Reading a mixed strand surface on a bacterial VOC-family protein

The target was a bacterial protein of the VOC (vicinal oxygen chelate) family, and the site posed a mixed chemical problem. Much of it was strand: glutamate 52 through tyrosine 57, then Leu59, Asn66, Val67, Arg68, Thr73 and Ile75, with Thr27, Asp29, His30 and Arg60 in loops nearby. Greasy side chains such as Ile53, Ala55 and Ile75 lay close to charged ones such as Glu52, Asp29 and Arg60. A binder had to cover the first kind while giving the second kind suitable partners. The structures and outcomes here were all computed, not measured, and nothing said about binding is an experimental finding.

Target sequence: MRQSARTSPSSCAIASAVDRTRTVSLTFDHIHLISADPKAAAAWYEDILGGEIGADYTLRGAPQINVRLGGMTVIIRGRRPGEQPVSTRSMADFGVESERYSSHNEWGTDHFGYTYHGDLKAFCESIRAKGATFAVEPWEFSPGGLLCYVAAPDGVSIEIVQARS

The starting design was a minibinder of 90 residues. Its strand 2 brought Val12, Arg13 and Tyr14 to the target's Ala55, Asp56 and Gly54. Its helix 1 supplied Asp74, Phe77, Tyr78, Lys79, Asp81 and Phe82, and loop residue Ile9 rested on the target's Tyr57. This design was the first incumbent, and each step was compared with the incumbent of its moment.

Starting design: GEREVTIPIKTVRYGGVEYRILELIAVFREEDGRPVLRVRVRYRRLNSGDSSVETRVVDLDPDELDIPPDADPDTIFYKFDFELHRLLLR

In silico complex, binder last:
Amino acid sequence: MRQSARTSPSSCAIASAVDRTRTVSLTFDHIHLISADPKAAAAWYEDILGGEIGADYTLRGAPQINVRLGGMTVIIRGRRPGEQPVSTRSMADFGVESERYSSHNEWGTDHFGYTYHGDLKAFCESIRAKGATFAVEPWEFSPGGLLCYVAAPDGVSIEIVQARS
Amino acid sequence: GEREVTIPIKTVRYGGVEYRILELIAVFREEDGRPVLRVRVRYRRLNSGDSSVETRVVDLDPDELDIPPDADPDTIFYKFDFELHRLLLR
């Protein structure tokens, strides 16, 4: 930074240190998914959405696979011993009766989202060719605004919004 | 001192390759007024014709990886695991 004078204060010798903690207080760190089959789920994120699979290991008695997707860490963790995860949705619910899907029908976290930088309809055709299923096919929700919902493993819904140009 | 953290992961798979981790240590240090995270891994590959023990060291920027200096071992690991993979591939 340059002041419009060469001072210095003066002086003061005020040490100007870079404060690495002052730019943000919170940053988005990860999404933690529980999967009945973490290896299959991680492969889906890699094959369909282009995620990068990292470590596959056991942590405190349960499998964990880290996936990097769009600058975000997606932690895919298996069932811990003695736990019984439940879900109100499954892949079968998406793939068989998608016209009954609503993005406003789950309390708490219903879905998470990404922005796609490009032609969303073309992207959706490319991932459909790889076997992707859509809870909501790409559509124009407002003039110039396109979005879809992809049915991910374990009943996860992922909204993808086309970046505005 | 510098803060030294032993990361207790014993086995990790990257792709089709399984690694036995003999030692994985992260050291929080400062060089020229900048934070540095030095990671040392001693390991061998499993299910390979070459089972020799390897040692690799890398210096990482903990600020770029969003690793606070008081982070626990599990947090440290998942935040640098992709860098560890690159190190094991060298």

The first step was a single swap on the binder's strand 2, arginine 13 to tyrosine. It was computed to be neutral, and the incumbent stayed. Arg13 had sat near the target's Lys39, a like charge, while its backbone hydrogen-bonded to the backbone of the target's Asp56. Tyr13 kept that backbone bond and removed the like charge. The bond did not depend on the side chain, which may be why so different a residue was tolerated.

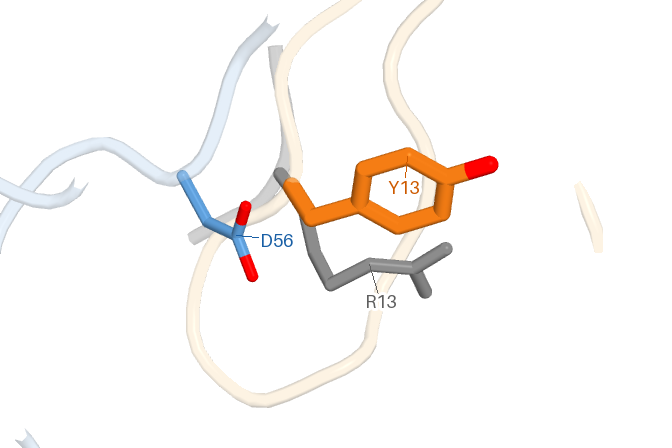
Binder arginine 13 to tyrosine, with the old side chain in gray, the new one in orange and the target's Asp56 in blue. These views use one predicted model apiece and draw its polar contacts as dashes; the discussion ignores those that don't recur across predictions.

The next step combined three swaps: threonine 11 to arginine on strand 2, and proline 73 to alanine and tyrosine 78 to arginine on helix 1. Together they were predicted to weaken binding, so the incumbent stayed. Residue 11 touched the target's Tyr57 only lightly before and after, and residue 73 made no steady contact either way. Tyr78 had hydrogen-bonded to the target's Asp29 and His30 while lying against Thr73 and Ile75. Arg78 kept the packing and formed a salt bridge with Asp29, but lost His30. The binder's Asp66 also gained a hydrogen bond to Thr27. A new salt bridge perhaps did not repay the loss of a hydrogen-bonding aromatic ring, though the swaps were not separated.

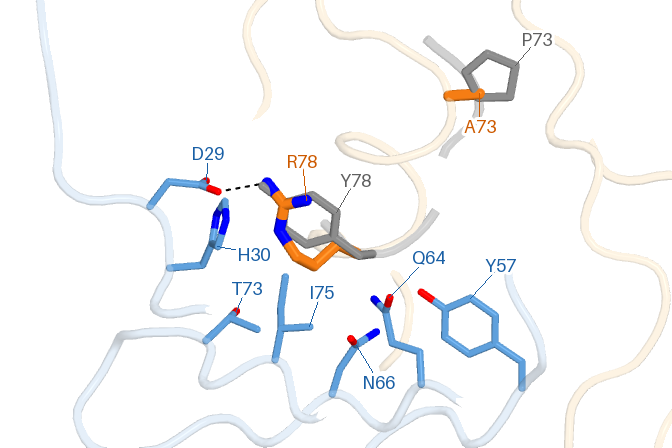
Binder tyrosine 78 to arginine and proline 73 to alanine, near the target's Asp29, His30, Tyr57, Gln64, Asn66, Thr73 and Ile75.

Three more swaps followed: isoleucine 9 to leucine and aspartate 63 to tyrosine, both in loops, and phenylalanine 77 to tyrosine on helix 1. The set was computed to be strongly unfavorable, and the incumbent was kept. Ile9 had packed against the target's Tyr57, Phe77 against Ala55 and Tyr57, and Asp63 had touched nothing steadily. With the swaps in place, the model no longer settled on a placement for the binder, so no new contacts could be read. One possible cause is the polar hydroxyl that Tyr77 brought to a greasy contact, but the other two swaps share the suspicion.

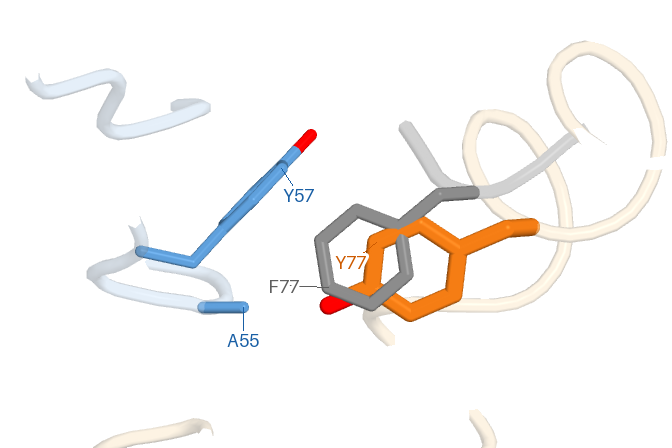
Binder phenylalanine 77 to tyrosine, beside the target's Ala55 and Tyr57.

Valine 12 to lysine, on strand 2, was tested alone. This swap was predicted to weaken binding severely, and the incumbent did not change. Val12 had been a compact, greasy side chain resting on the target's Ala55. With lysine there, the predicted complex lost its definition. A likely reason is that a long, charged side chain suits a small nonpolar contact poorly.

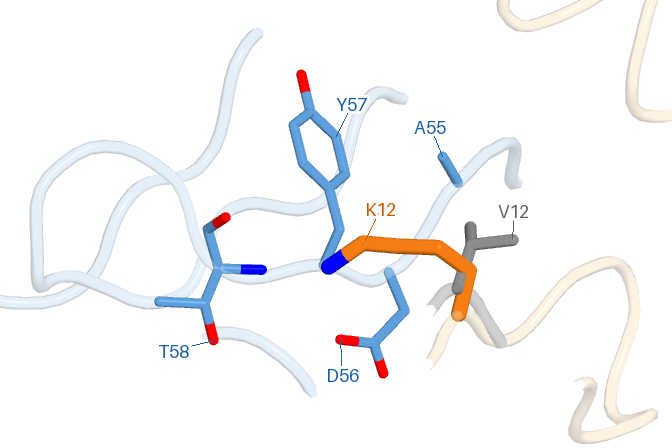
Binder valine 12 to lysine, near the target's Ala55, Asp56, Tyr57 and Thr58.

Another single swap came next, aspartate 81 to alanine on helix 1. It was computed to be highly unfavorable, leaving the incumbent in place. Asp81 had used its side chain to hydrogen-bond to the backbone of the target's Ala55 and to Asn66, and it also packed on both residues. Alanine has no polar group to make such bonds, and the model could not place the binder reliably. Because nothing else was altered, the loss can be assigned to this position.

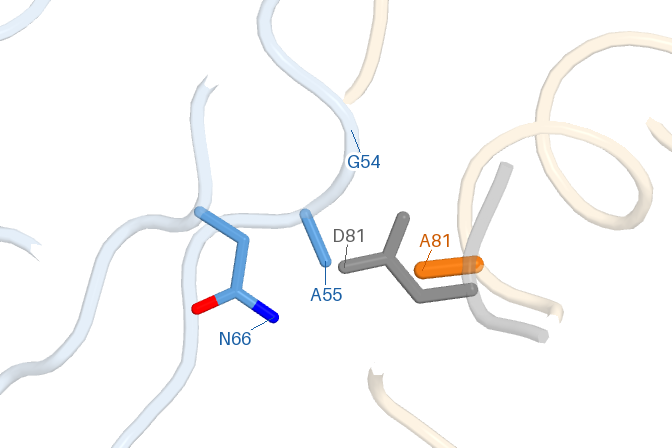
Binder aspartate 81 to alanine, near the target's Gly54, Ala55 and Asn66.

The following step changed three aromatic residues at once: tyrosine 14 to methionine on strand 2, with phenylalanine 77 to tyrosine and phenylalanine 82 to lysine on helix 1. The trio was predicted to weaken binding by a wide margin, and the incumbent held. Tyr14 had covered the target's Gly54 and Ala55, Phe77 had covered Ala55 and Tyr57, and Phe82 had lain across Glu52, Ile53, Gly54, Val67 and Arg68. No dependable arrangement remained after the swaps. Putting a charge in place of Phe82's broad nonpolar ring may have hurt, but the step cannot apportion the damage.

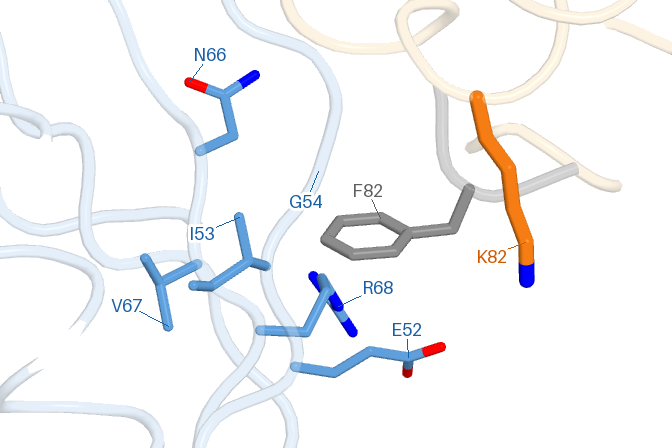
Binder phenylalanine 82 to lysine, near the target's Glu52, Ile53, Gly54, Asn66, Val67 and Arg68.

Then came aspartate 63 to glutamate in a loop, with tyrosine 78 to arginine and lysine 79 to arginine on helix 1. The combination was computed to be unfavorable, though not drastically so, and it was not carried forward. Residue 63 still made no steady contact, and Arg79 preserved the salt bridge Lys79 had formed with the target's Asp29. Arg78 also paired with Asp29 and kept Ile75, but it lost His30 and Thr73. Elsewhere, the binder's Arg86 gained a salt bridge with Glu52, and Asp66 no longer sat near the like charge of Asp29. Against that, Asp74 lost its packing on Leu59 and Phe82 its packing on Ile53. One reading is that added charge pairing did not make up for lost packing.

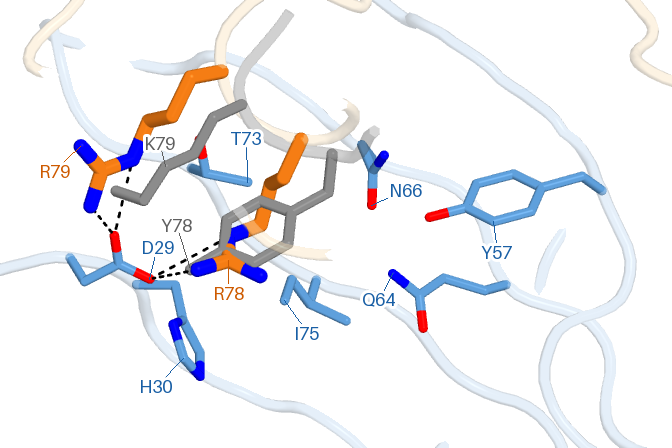
Binder tyrosine 78 to arginine and lysine 79 to arginine, near the target's Asp29, His30, Tyr57, Gln64, Asn66, Thr73 and Ile75.

In the next step, tyrosine 14 became phenylalanine on strand 2, aspartate 63 became tyrosine in its loop, and lysine 79 became glutamine on helix 1. A large loss of binding was predicted, and the incumbent remained. Before the swaps, Tyr14 packed on the target's Gly54 and Ala55, and Lys79 held its salt bridge with Asp29. Afterwards the model gave no trustworthy placement. Glutamine carries no charge, so it could not have kept the salt bridge. That may have contributed, but the other swaps cannot be excluded.

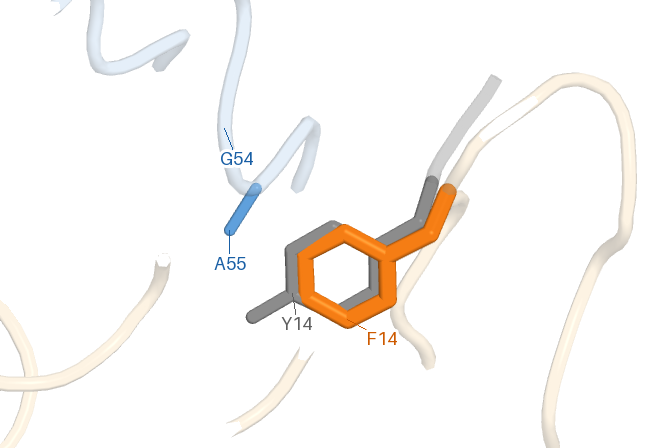
Binder tyrosine 14 to phenylalanine, with the variant laid onto the earlier design's pose, near the target's Gly54 and Ala55.

Three interface residues changed in the step after that: valine 12 to tryptophan on strand 2, and aspartate 74 to glutamate and phenylalanine 82 to tyrosine on helix 1. As a group they were computed to be very unfavorable, and the incumbent stood. Val12 had met the target's Ala55, Asp74 had paired with Arg60 while packing on Leu59, and Phe82 had covered its patch from Glu52 to Arg68. That arrangement could not be recovered with confidence. Tryptophan is far larger than valine, so crowding at position 12 is plausible but unproven.

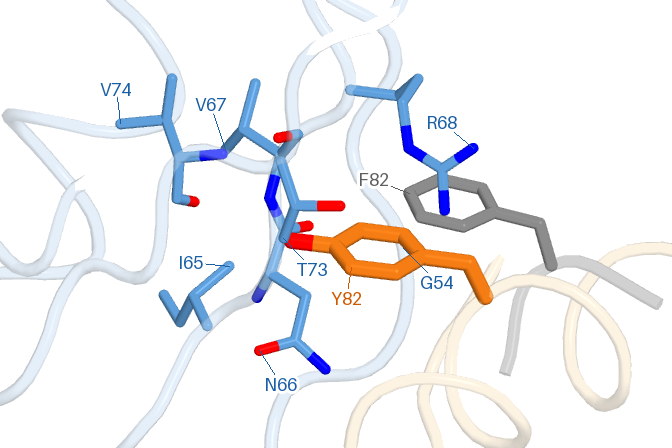
Binder phenylalanine 82 to tyrosine, with the variant laid onto the earlier design's pose, near the target's Gly54, Ile65, Asn66, Val67, Arg68, Thr73 and Val74.

Position 81 on helix 1 returned as a single swap, aspartate 81 to glutamate. Predicted binding was essentially unchanged, and the incumbent was retained. Glu81 still hydrogen-bonded to the backbone of the target's Ala55 and to Asn66, and it packed on Gly54 and Ala55. Nearby, the binder's Tyr78 gained packing on Asn66 but lost its hydrogen bond to His30. Both acids carry the same carboxylate group, which probably explains why the extra length was accepted where alanine was not.

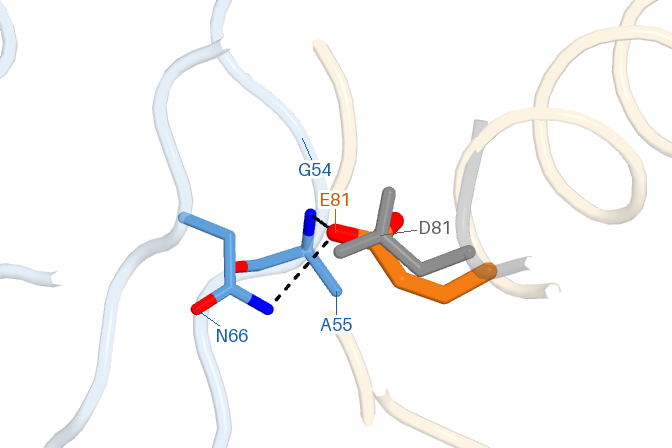
Binder aspartate 81 to glutamate, near the target's Gly54, Ala55 and Asn66.

Helix 1 then took three swaps together: phenylalanine 77 to leucine, lysine 79 to tyrosine and phenylalanine 82 to tyrosine. They were predicted to weaken binding greatly, so the incumbent was unchanged. The originals had offered a ring to the target's Ala55 and Tyr57, a positive charge to Asp29, and a second ring to the patch around Ile53 and Val67. The new complex had no well-defined pose. Leu77 is nonpolar but not aromatic, and Tyr79 lacks lysine's charge. Either difference could matter, and this step does not tell them apart.

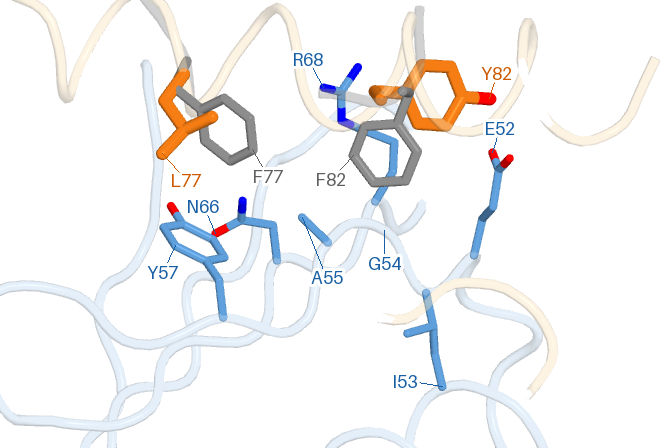
Binder phenylalanine 82 to tyrosine and phenylalanine 77 to leucine, with the variant laid onto the earlier design's pose, near the target's Glu52, Ile53, Gly54, Ala55, Tyr57, Asn66 and Arg68.

Proline 68 to threonine was a lone swap in a binder loop. It was predicted to strengthen binding, and the threonine variant became the incumbent. Neither residue made a steady contact with the target, so the contacts do not explain the gain. An effect within the binder's own loop is possible, but nothing here demonstrates it.

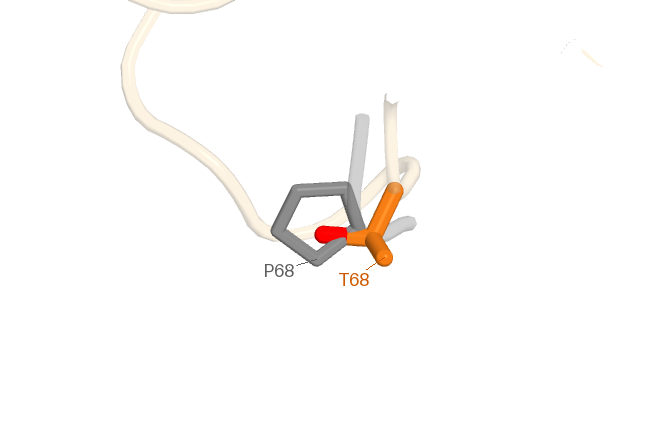
Binder proline 68 to threonine, with no target residue close enough to be drawn.

With Thr68 now in the background, phenylalanine 77 to glycine was tried by itself on helix 1. The swap was computed to be severely unfavorable, and the incumbent was kept. Phe77 had packed on the target's Ala55 and Tyr57, whereas glycine has no side chain to offer them. The binder lost its confident placement. Here the loss belongs to position 77 alone, and the missing nonpolar ring is the natural suspect.

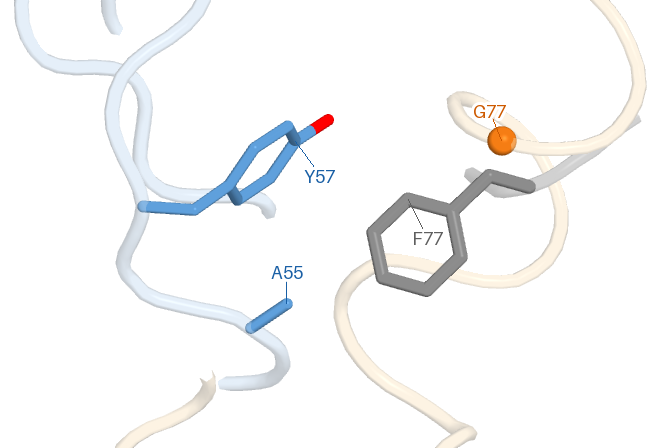
Binder phenylalanine 77 to glycine, with the variant laid onto the earlier design's pose, near the target's Ala55 and Tyr57.

The neighboring residue was tested alone as well, tyrosine 78 to serine. Binding was predicted to weaken dramatically, and the incumbent stayed. Tyr78 had hydrogen-bonded to the target's Asp29 and His30 and packed on Thr73 and Ile75. Ser78 instead formed a hydrogen bond to Tyr57, and the earlier contacts were gone. Serine keeps a hydroxyl but has no ring, so it was probably too small to do tyrosine's work.

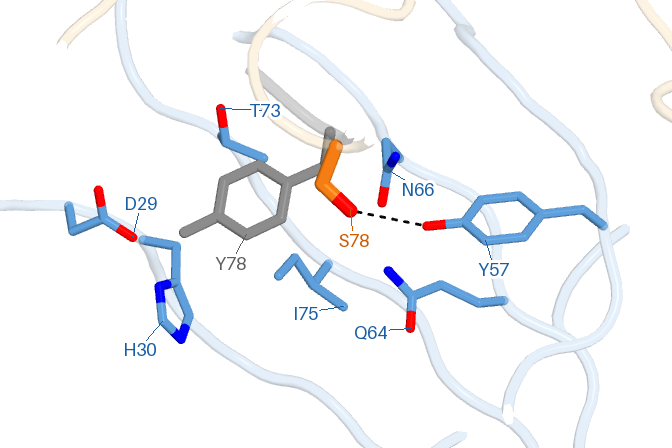
Binder tyrosine 78 to serine, near the target's Asp29, His30, Tyr57, Gln64, Asn66, Thr73 and Ile75.

Next, arginine 13 to tyrosine on strand 2 was joined by asparagine 47 to glycine in a loop and histidine 85 to arginine on helix 1. The set was computed to be favorable and replaced the incumbent. Tyr13 kept the backbone bond to the target's Asp56 and the packing on it, without arginine's like charge near Lys39. Residue 47 had no steady contact before or after. Arg85 brushed Glu52, Ile53 and Gly54, where His85 had made no steady contact. Less repulsion near Lys39 may have helped, but Tyr13 alone had been neutral in the starting background, so the credit stays shared.

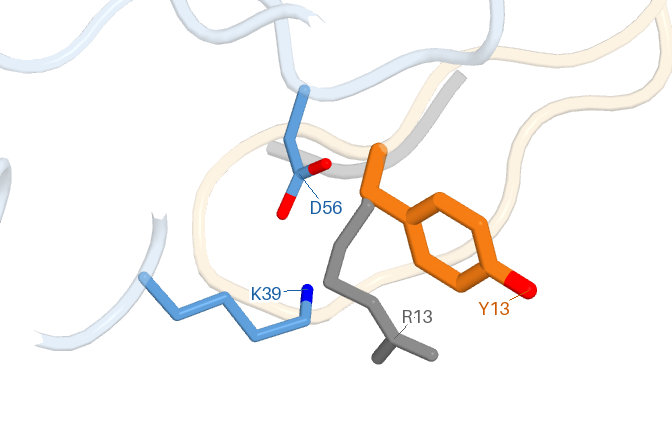
Binder arginine 13 to tyrosine, near the target's Lys39 and Asp56.

Three swaps on helix 1 were then made to this new incumbent: aspartate 81 to asparagine, phenylalanine 82 to histidine and arginine 85 to histidine. They were predicted to weaken binding heavily, and the incumbent survived. Asp81 had been bonded to the backbone of the target's Ala55 and to Asn66, Phe82 had covered its usual patch, and Arg85 had made only light contact. The model found no firm pose for the variant. Histidine is smaller and more polar than phenylalanine, which may have cost packing, but Asn81 also lost a charge, and the two effects were not separated.

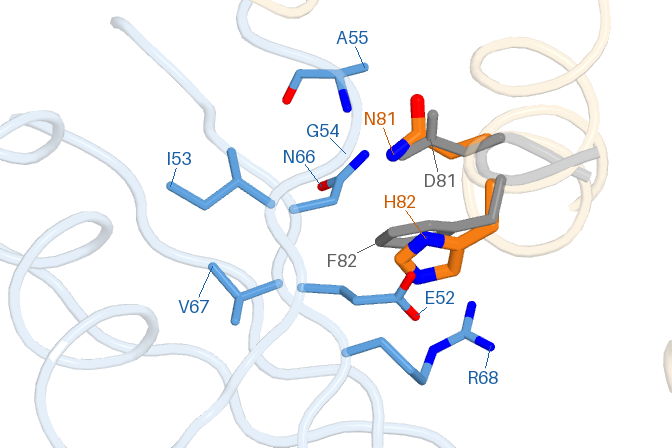
Binder phenylalanine 82 to histidine and aspartate 81 to asparagine, with the variant laid onto the earlier design's pose, near the target's Glu52, Ile53, Gly54, Ala55, Asn66, Val67 and Arg68.

Another step put valine 12 to alanine on strand 2 together with phenylalanine 77 to asparagine and tyrosine 78 to leucine on helix 1. The outcome was computed to be profoundly unfavorable, and the swaps were not kept. Val12 had packed on the target's Ala55, Phe77 on Ala55 and Tyr57, and Tyr78 had combined packing with hydrogen bonds to Asp29 and His30. No reliable interface remained. Leucine cannot make tyrosine's side-chain hydrogen bonds, and asparagine is a polar stand-in for a greasy ring, but the shares of blame are unknown.

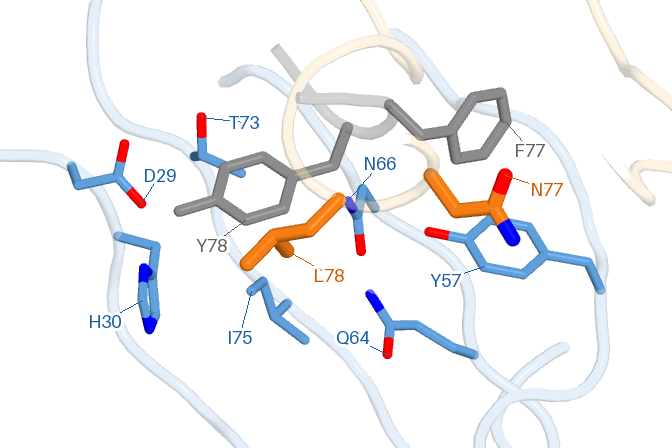
Binder tyrosine 78 to leucine and phenylalanine 77 to asparagine, near the target's Asp29, His30, Tyr57, Gln64, Asn66, Thr73 and Ile75.

The best design overall was therefore the incumbent carrying Tyr13, Gly47, Thr68 and Arg85. It was predicted to bind far better than the starting design, with the original anchoring contacts largely intact.

Final design: GEREVTIPIKTVYYGGVEYRILELIAVFREEDGRPVLRVRVRYRRLGSGDSSVETRVVDLDPDELDITPDADPDTIFYKFDFELRRLLLR

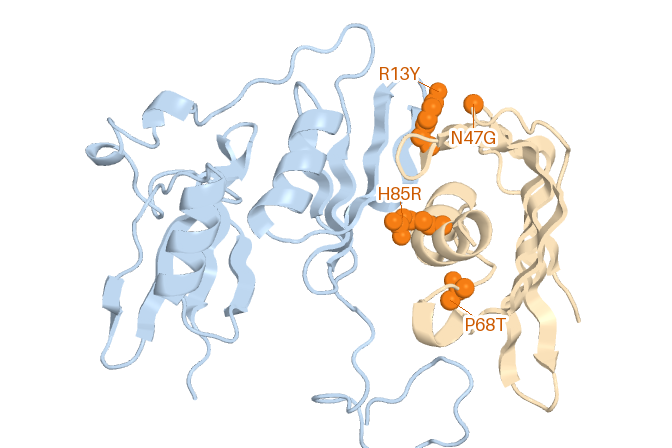
The whole final complex, with the target in pale blue, the binder in pale orange, and the side chains that differ from the start as orange spheres.

What, then, does this target want from a binder? The predictions favor a nonpolar aromatic at position 77, facing the target's Ala55 and Tyr57. Glycine failed there alone, and tyrosine, leucine and asparagine failed in company. Position 78 favors tyrosine, which joins a ring over Thr73 and Ile75 to hydrogen bonds with Asp29 and His30. Serine alone was far worse, and sets containing arginine or leucine also lost ground. Position 81 favors an acid: aspartate and glutamate were equivalent, while alanine was not tolerated.

Position 12 favors compact, greasy valine against Ala55. Lysine failed there alone, and the sets with tryptophan or alanine failed too. Phe82 looks worth keeping over the patch from Glu52 to Arg68, and Lys79 worth keeping opposite Asp29, but their replacements were only ever tested alongside other swaps. The same doubt covers Ile9, Tyr14 and Asp74. Position 13 is more forgiving, since its bond to Asp56 runs through the backbone, and tyrosine there avoids a like charge near Lys39.

The predictions advise against trading the central rings for charge or small polar groups, and against removing the acid at 81. They also leave room for gains away from the contacts, as threonine 68 showed without revealing why.